Student: The target is a DUF4145 domain-containing protein from Pirellulales: MVTNATRYFWQKAVTCNARQMLHLAEASLERGSTIEAGCRLREAVRVWLEAECQYGQCAPKSCGKRSTRPSPRTLAFALRNAGHCSREKVDDIIDILRIGNDAAHLVAVRPELVLAAISLLHAYLDRSPYLIESTKGGRS

The starting nanobody, numbered sequentially, is: QVQLQESGGGLVQPGGSLRLSCAASGTDLESHVTGWYRQAPGKERELVASIFSSGTTFYAESVEGRFTISRDNVKNTLYLQMNSLKPEDTAMYYCRDEYTDSWGQGTQVTVSS

This is the structural model for those sequences.
Amino acid sequence: MVTNATRYFWQKAVTCNARQMLHLAEASLERGSTIEAGCRLREAVRVWLEAECQYGQCAPKSCGKRSTRPSPRTLAFALRNAGHCSREKVDDIIDILRIGNDAAHLVAVRPELVLAAISLLHAYLDRSPYLIESTKGGRS
Amino acid sequence: QVQLQESGGGLVQPGGSLRLSCAASGTDLESHVTGWYRQAPGKERELVASIFSSGTTFYAESVEGRFTISRDNVKNTLYLQMNSLKPEDTAMYYCRDEYTDSWGQGTQVTVSS
């Protein structure tokens, strides 16, 4: 069971880490490295979703925390299946991951599209850093 | 085979409006990231607007507030409503399905007095 104090410190750490990765991704685009930007974007999503699944107590059981981390896609579906994330937000997360993965693997993707994906993730972090809260039907 | 067909371009006066359409076949645009790009003479092709699977939209700074991207999933068609057109909006406009990496042939928009 996660305490309120533990949740607060984890939230702060996740927010700072994910935002830093997004700023680095933006800087990579300015330097012409879409590959680096894609890698940073993909990892920002993973770190964020790992924390969300941990606090939502829906972390996948597969190769998990021992030798391999669950994929970000697996984490997104875990949040959706537990009722912590709306379908629309899962769809956007999947889009962001696809764009980041294509950029990181040298698939032709426009740098401007990577920037749009980064901007979308910023919006989620700024407006609602907890996907779980937004999934609860919008009530407080 | 994926095909994207743009239409709706033409000559318009500054301050005018146009609505571009992109009809898709061989793929469903629903749940795809899709968008509009443009290429002015002597310039590189640039992203104008994107629409994500949820319907969330993003715009280039130069067109924000004037252009609106939308998607009709029943008609499998992507739209770009362009208002308050300026001479610098003159370009060939292309739609793109980012999922299938598909481009249309383009439609010319010319803004001139």

Tutor: All structures and binding outcomes here are predictions, with no measurements behind them.

Student: Before I order p.Val33Leu+p.Thr56Arg+p.Thr57Lys, does it hurt binding?

Tutor: Yes, predicted binding suffers. In CDR2, Arg56 replaces a hydrogen bond to target Asp92 with salt bridges to Glu88 and Asp92, but approaches target Arg127, whose like charge may offset the gain. In CDR1, residue 33 shifts from target Asp95 to Ile99. Lys57 makes no steady contact.

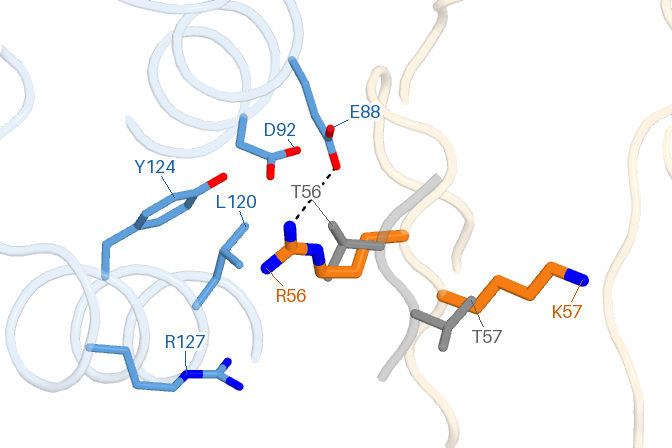
p.Thr56Arg+p.Thr57Lys near target Glu88, Asp92 and Arg127, with old side chains gray, new ones orange and target residues blue. Throughout, dashed lines are the polar contacts of just the one model drawn; the text counts only contacts that most of the models share.

Student: After p.Val33Met+p.Phe52Leu+p.Phe58Tyr, does the nanobody bind more or less avidly?

Tutor: Far less avidly, the prediction suggests, with no reliable placement. The template's Phe52 and Phe58, both in CDR2, cover target Ala116 and Leu120, and Phe52 also reaches Ile99. Leucine may fill that hydrophobic patch poorly, though three residues change together.

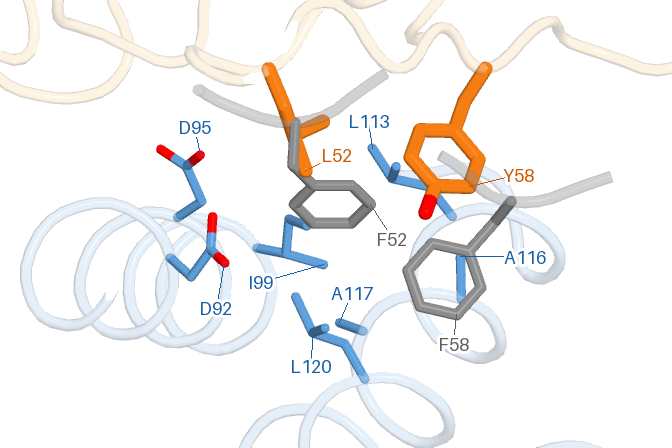
p.Phe52Leu+p.Phe58Tyr near target Ile99, Ala116 and Leu120.

Student: What consequence does p.Ser54His+p.Arg96Tyr+p.Tyr99Glu have?

Tutor: Predicted binding becomes much weaker, and the docking is uncertain. The template's Ser54 hydrogen-bonds to target Asp92, where histidine may be too bulky. In CDR3, the original Arg96 only grazes the target, while Tyr99 rests against target Arg98.

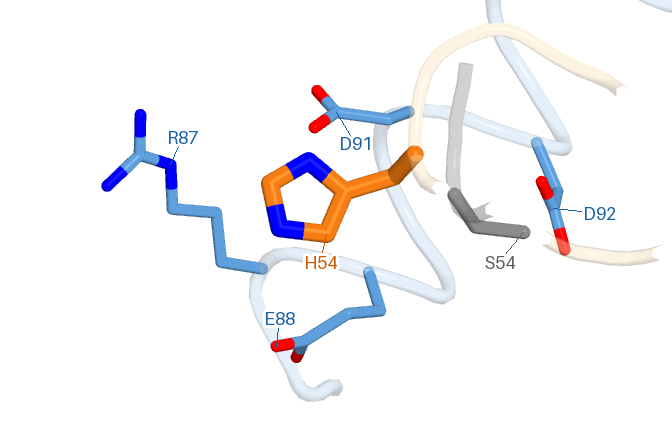
p.Ser54His near target Glu88 and Asp92.

Student: Is p.Ser54Gly harmful or helpful?

Tutor: Helpful, by prediction, so it enters the template. Glycine gives up the side-chain hydrogen bond to target Asp92 but keeps the backbone one. Binder Phe52 now reaches target Ala117, and Ser53 reaches Asp91, so perhaps the loop settles closer.

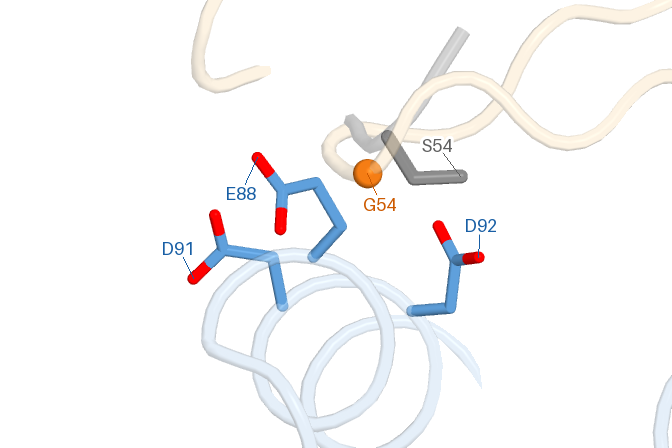
p.Ser54Gly near target Asp91 and Asp92.

Student: Does p.Phe52Trp+p.Phe58Tyr+p.Tyr99Asp bind more tightly or loosely than the template?

Tutor: More loosely, as modelled. Trp52 additionally touches target Ile96 and Leu113, and Tyr58 keeps the same partners. Asp99 forms a salt bridge with target Arg98 but loses tyrosine's hydrogen bond to Asp95. The added contacts evidently don't compensate.

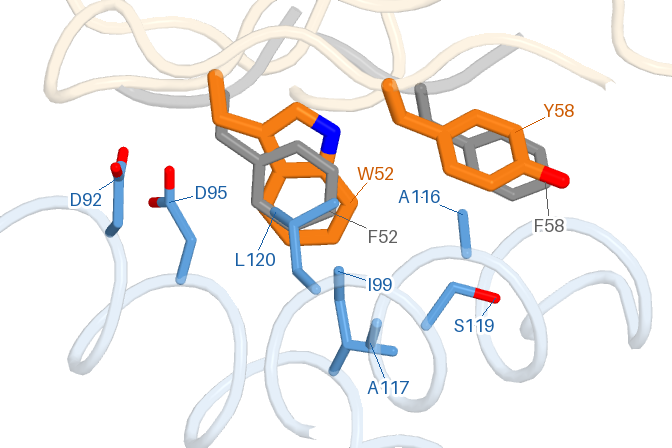
p.Phe52Trp+p.Phe58Tyr near target Ile99, Ala116 and Leu120.

Student: Would p.Phe52Lys+p.Gly54Asn+p.Arg96Trp hurt binding?

Tutor: Yes, predicted binding suffers badly, and no dependable complex emerges. One plausible cause is putting charged lysine where Phe52 meets the target's nonpolar Ile99 and Leu120.

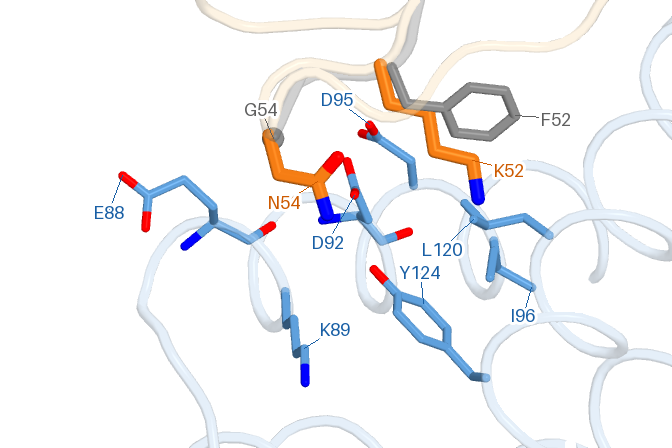
p.Phe52Lys+p.Gly54Asn, overlaid on the template's pose, near target Asp92, Asp95 and Leu120.

Student: After p.Gly54Arg+p.Gly55Ala+p.Thr56Gly, is binding more or less avid?

Tutor: Much less avid in the model, which cannot place the binder convincingly. Both glycines lie by target Asp92, so larger residues may crowd this turn. Removing Thr56 also deletes a side chain touching target Asp92 and Leu120.

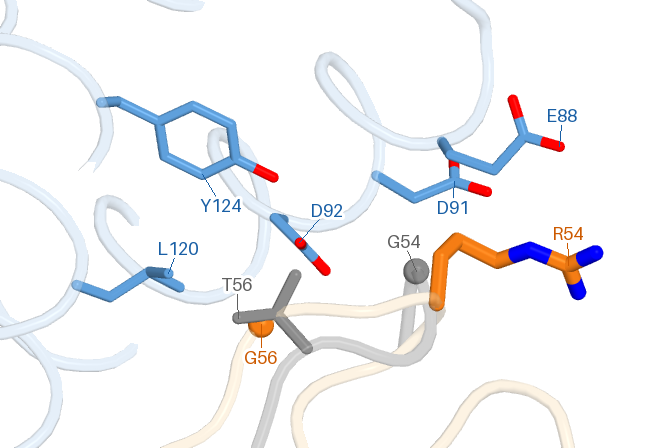
p.Gly54Arg+p.Thr56Gly near target Asp92 and Leu120.

Student: What does p.Tyr99Gln do to binding?

Tutor: It is predicted to weaken it. Glutamine hydrogen-bonds to target Arg98, but tyrosine's bond to Asp95 disappears, and framework Arg45 approaches the like-charged target Arg110. The aromatic ring may be the better partner for Arg98.

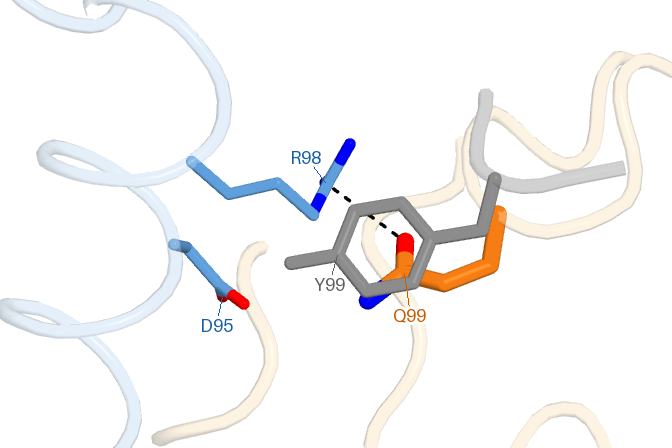
p.Tyr99Gln near target Asp95 and Arg98.

Student: Is p.Phe52Arg+p.Arg96Pro+p.Glu98Tyr harmful or helpful?

Tutor: Very harmful, by prediction, and the binder docks differently. Arg52 leaves the hydrophobic patch and pairs with target Asp92 and Asp95. Binder residue 98 moves from target Leu113 to Arg73, Phe77, Ile94 and Arg98, while Pro96 has no stable contact. Salt bridges seem a poor exchange for the original packing.

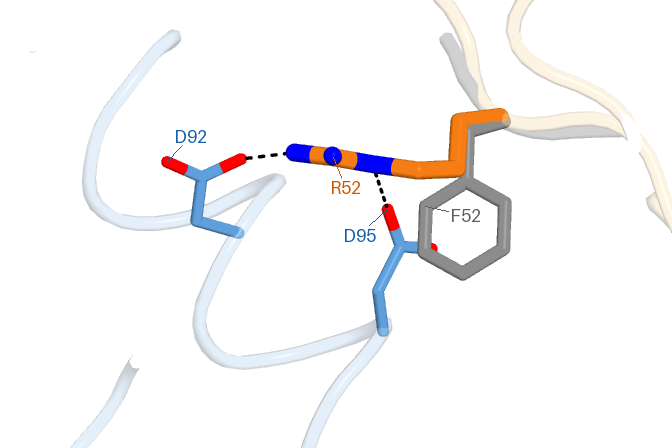
p.Phe52Arg near target Asp92 and Asp95, with the template overlaid on the new pose.

Student: Does p.Gly54Arg+p.Arg96Asp+p.Tyr99Trp bind more tightly or loosely?

Tutor: Far more loosely, the prediction says, without a trustworthy pose. Arginine at 54 again accompanies a large loss despite nearby target acids. The backbone bond to target Asp92 may leave little room, although the CDR3 substitutions could also be responsible.

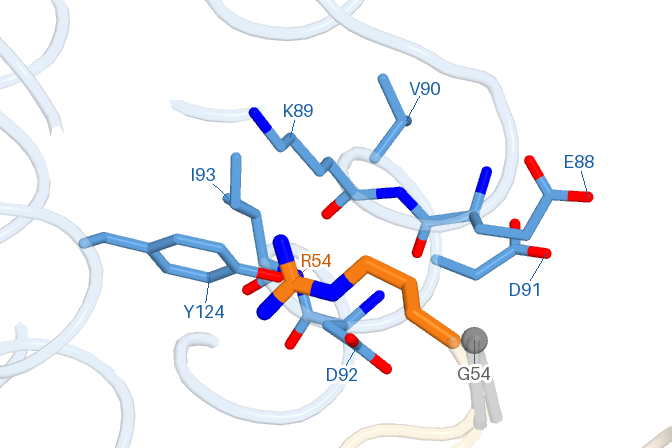
p.Gly54Arg, overlaid on the template's pose, near target Glu88, Asp91 and Asp92.

Student: Before p.Gly54Ser+p.Thr56Phe+p.Thr57Lys goes on the order sheet, does it hurt binding?

Tutor: No, it is predicted to help, and becomes the template. Phe56 gives up threonine's hydrogen bond to target Asp92 and lies across Ser119, Leu120 and Ala123, plausibly extending the hydrophobic contact. Restored Ser54 bonds to Asp92 through both side chain and backbone, while Lys57 has no steady partner. Framework Glu44 gains a salt bridge to target Arg110, though binder Ser53 and Tyr99 lose hydrogen bonds to Asp95.

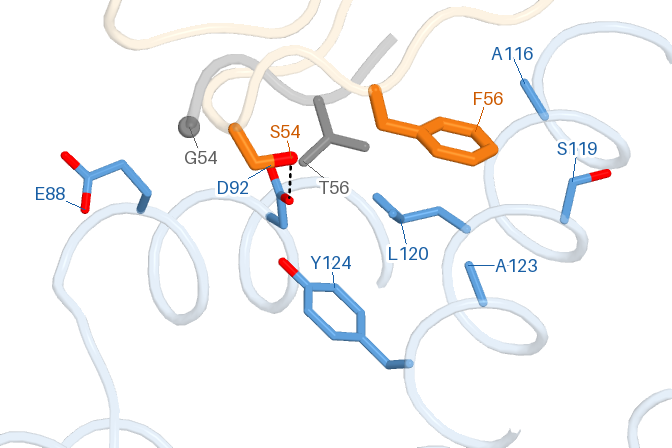
p.Thr56Phe+p.Gly54Ser near target Asp92, Ser119, Leu120 and Ala123.

Student: After p.Val33Ile+p.Ser53Thr+p.Phe56Trp, is binding more or less avid?

Tutor: Less avid, as computed. Ile33 reaches target Ile99 but loses valine's backbone bond to Asp95, and Trp56 exchanges target Ala123 for Ala116. Thr53 bonds to target Asp95, while residues 53 and 54 both lose backbone bonds to Asp92. The extra bulk may displace the loop.

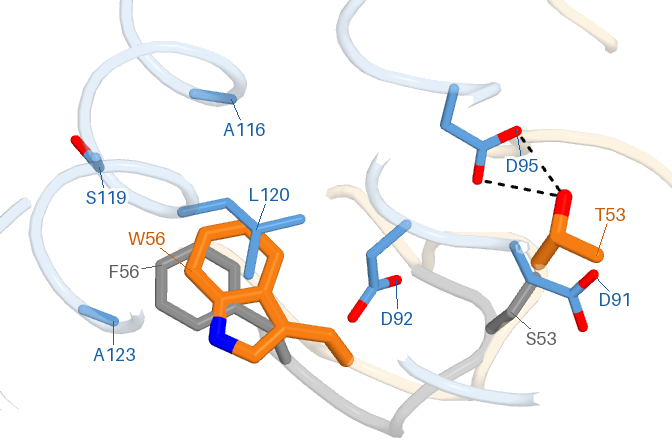
p.Phe56Trp+p.Ser53Thr near target Asp92, Asp95, Ala116 and Ala123.

Student: What consequence does p.Ser53His+p.Phe56Lys+p.Phe58Leu have?

Tutor: Predicted binding becomes far weaker, with no clear docking. The variant removes two rings that cover the target helix from Leu115 to Ala123, and enlarges a residue beside target Asp92. Either could be costly.

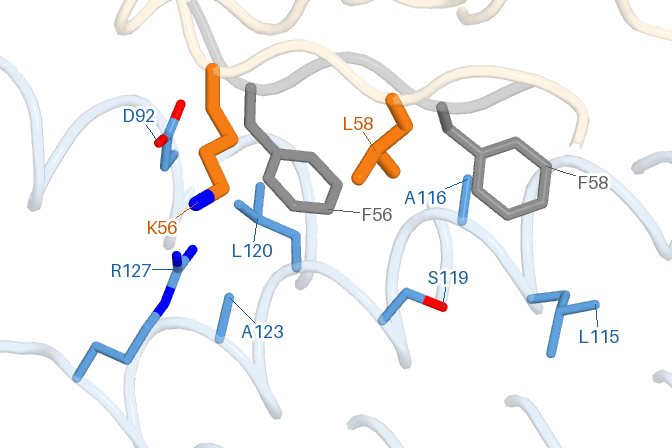
p.Phe56Lys+p.Phe58Leu near target Leu115, Leu120 and Ala123.

Student: Is p.Glu30Asp+p.Ser31Arg+p.Glu98Asp harmful or helpful?

Tutor: Helpful, the prediction says, and all three join the template. In CDR1, Ser31 only brushed target Asp95, whereas Arg31 forms a salt bridge with Asp91, despite nearby target Arg87. Binder Asp98 pairs with target Arg98, where glutamate lay against nonpolar Leu113. Asp30 just skims target Asp91, and binder Ser53 gains a hydrogen bond to it. Better charge matching probably explains the gain.

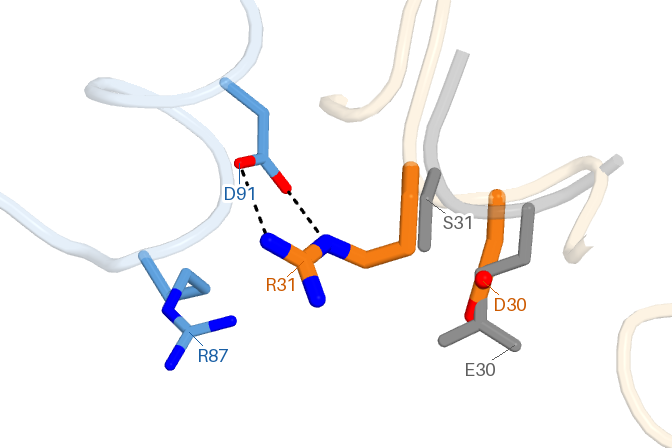
p.Ser31Arg+p.Glu30Asp near target Arg87 and Asp91.

Student: Does p.Arg31Ser+p.Phe56Ser+p.Asp98Glu bind more tightly or loosely?

Tutor: Much more loosely, as modelled. The salt bridges to target Asp91 and Arg98 vanish, and Ser56 hardly reaches the surface phenylalanine covered. This supports the value of those contacts without separating their contributions.

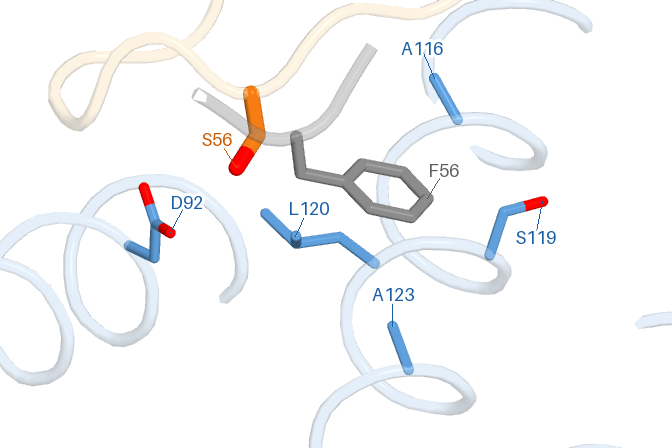
p.Phe56Ser near target Ser119, Leu120 and Ala123.

Student: Would p.Ser53Arg+p.Ser54Pro+p.Tyr99Ser hurt binding?

Tutor: Yes, predicted binding suffers severely, and placement is unreliable. The template's serines hydrogen-bond to target Asp91 and Asp92. Proline has neither a hydroxyl nor a backbone NH to offer, and arginine may not fit. Binder Tyr99 has little contact left to lose.

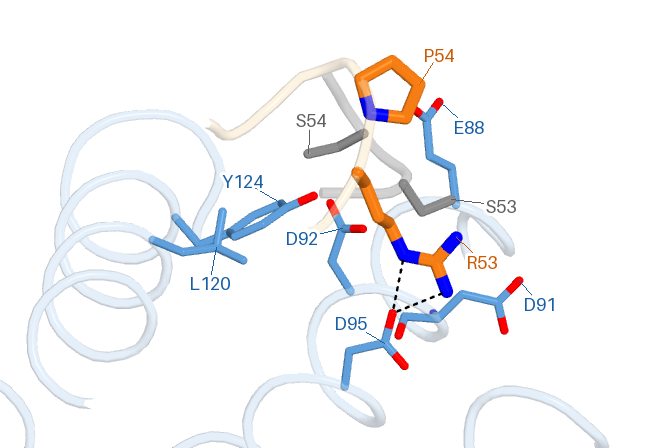
p.Ser53Arg+p.Ser54Pro near target Asp91 and Asp92.

Student: After p.Phe52Tyr+p.Ser53Asn+p.Asp98Val, is binding more or less avid?

Tutor: Far less avid, by prediction, with no credible pose. Valine cannot form the salt bridge to target Arg98, tyrosine brings a hydroxyl to the hydrophobic patch, and asparagine may disturb the bonds to target Asp91 and Asp92.

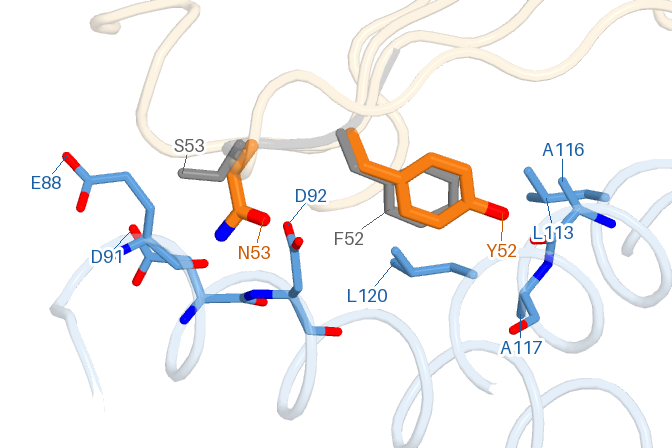
p.Phe52Tyr+p.Ser53Asn, overlaid on the template's pose, near target Asp91, Asp92 and Leu120.

Student: Which design is best overall, and what does this target want?

Tutor: The best carries p.Glu30Asp+p.Ser31Arg+p.Thr56Phe+p.Thr57Lys+p.Glu98Asp. It is predicted to bind far better than the starting nanobody, with a confidently modelled interface: QVQLQESGGGLVQPGGSLRLSCAASGTDLDRHVTGWYRQAPGKERELVASIFSSGFKFYAESVEGRFTISRDNVKNTLYLQMNSLKPEDTAMYYCRDDYTDSWGQGTQVTVSS

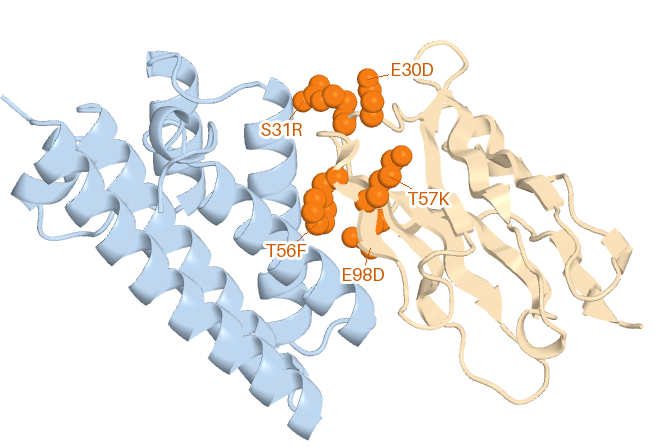
The final complex, with the target pale blue, the binder pale orange and side chains that differ from the start as orange spheres.

Tutor: The predictions favor phenylalanines at binder positions 52, 56 and 58, covering target Ile99 and the helix from Leu115 to Ala123. They favor small residues facing the target's acids: serine at 53 and serine or glycine at 54 by Asp91 and Asp92, and valine at 33 by Asp95. Around this core, opposite charges pair up: binder Arg31 with target Asp91, binder Asp98 with target Arg98, and framework Glu44 with target Arg110.

They disfavor charged, smaller or larger replacements for the phenylalanines, bulk or proline at 53 and 54, and glutamine at 99. Most substitutions come in groups, so these preferences are largely inferences.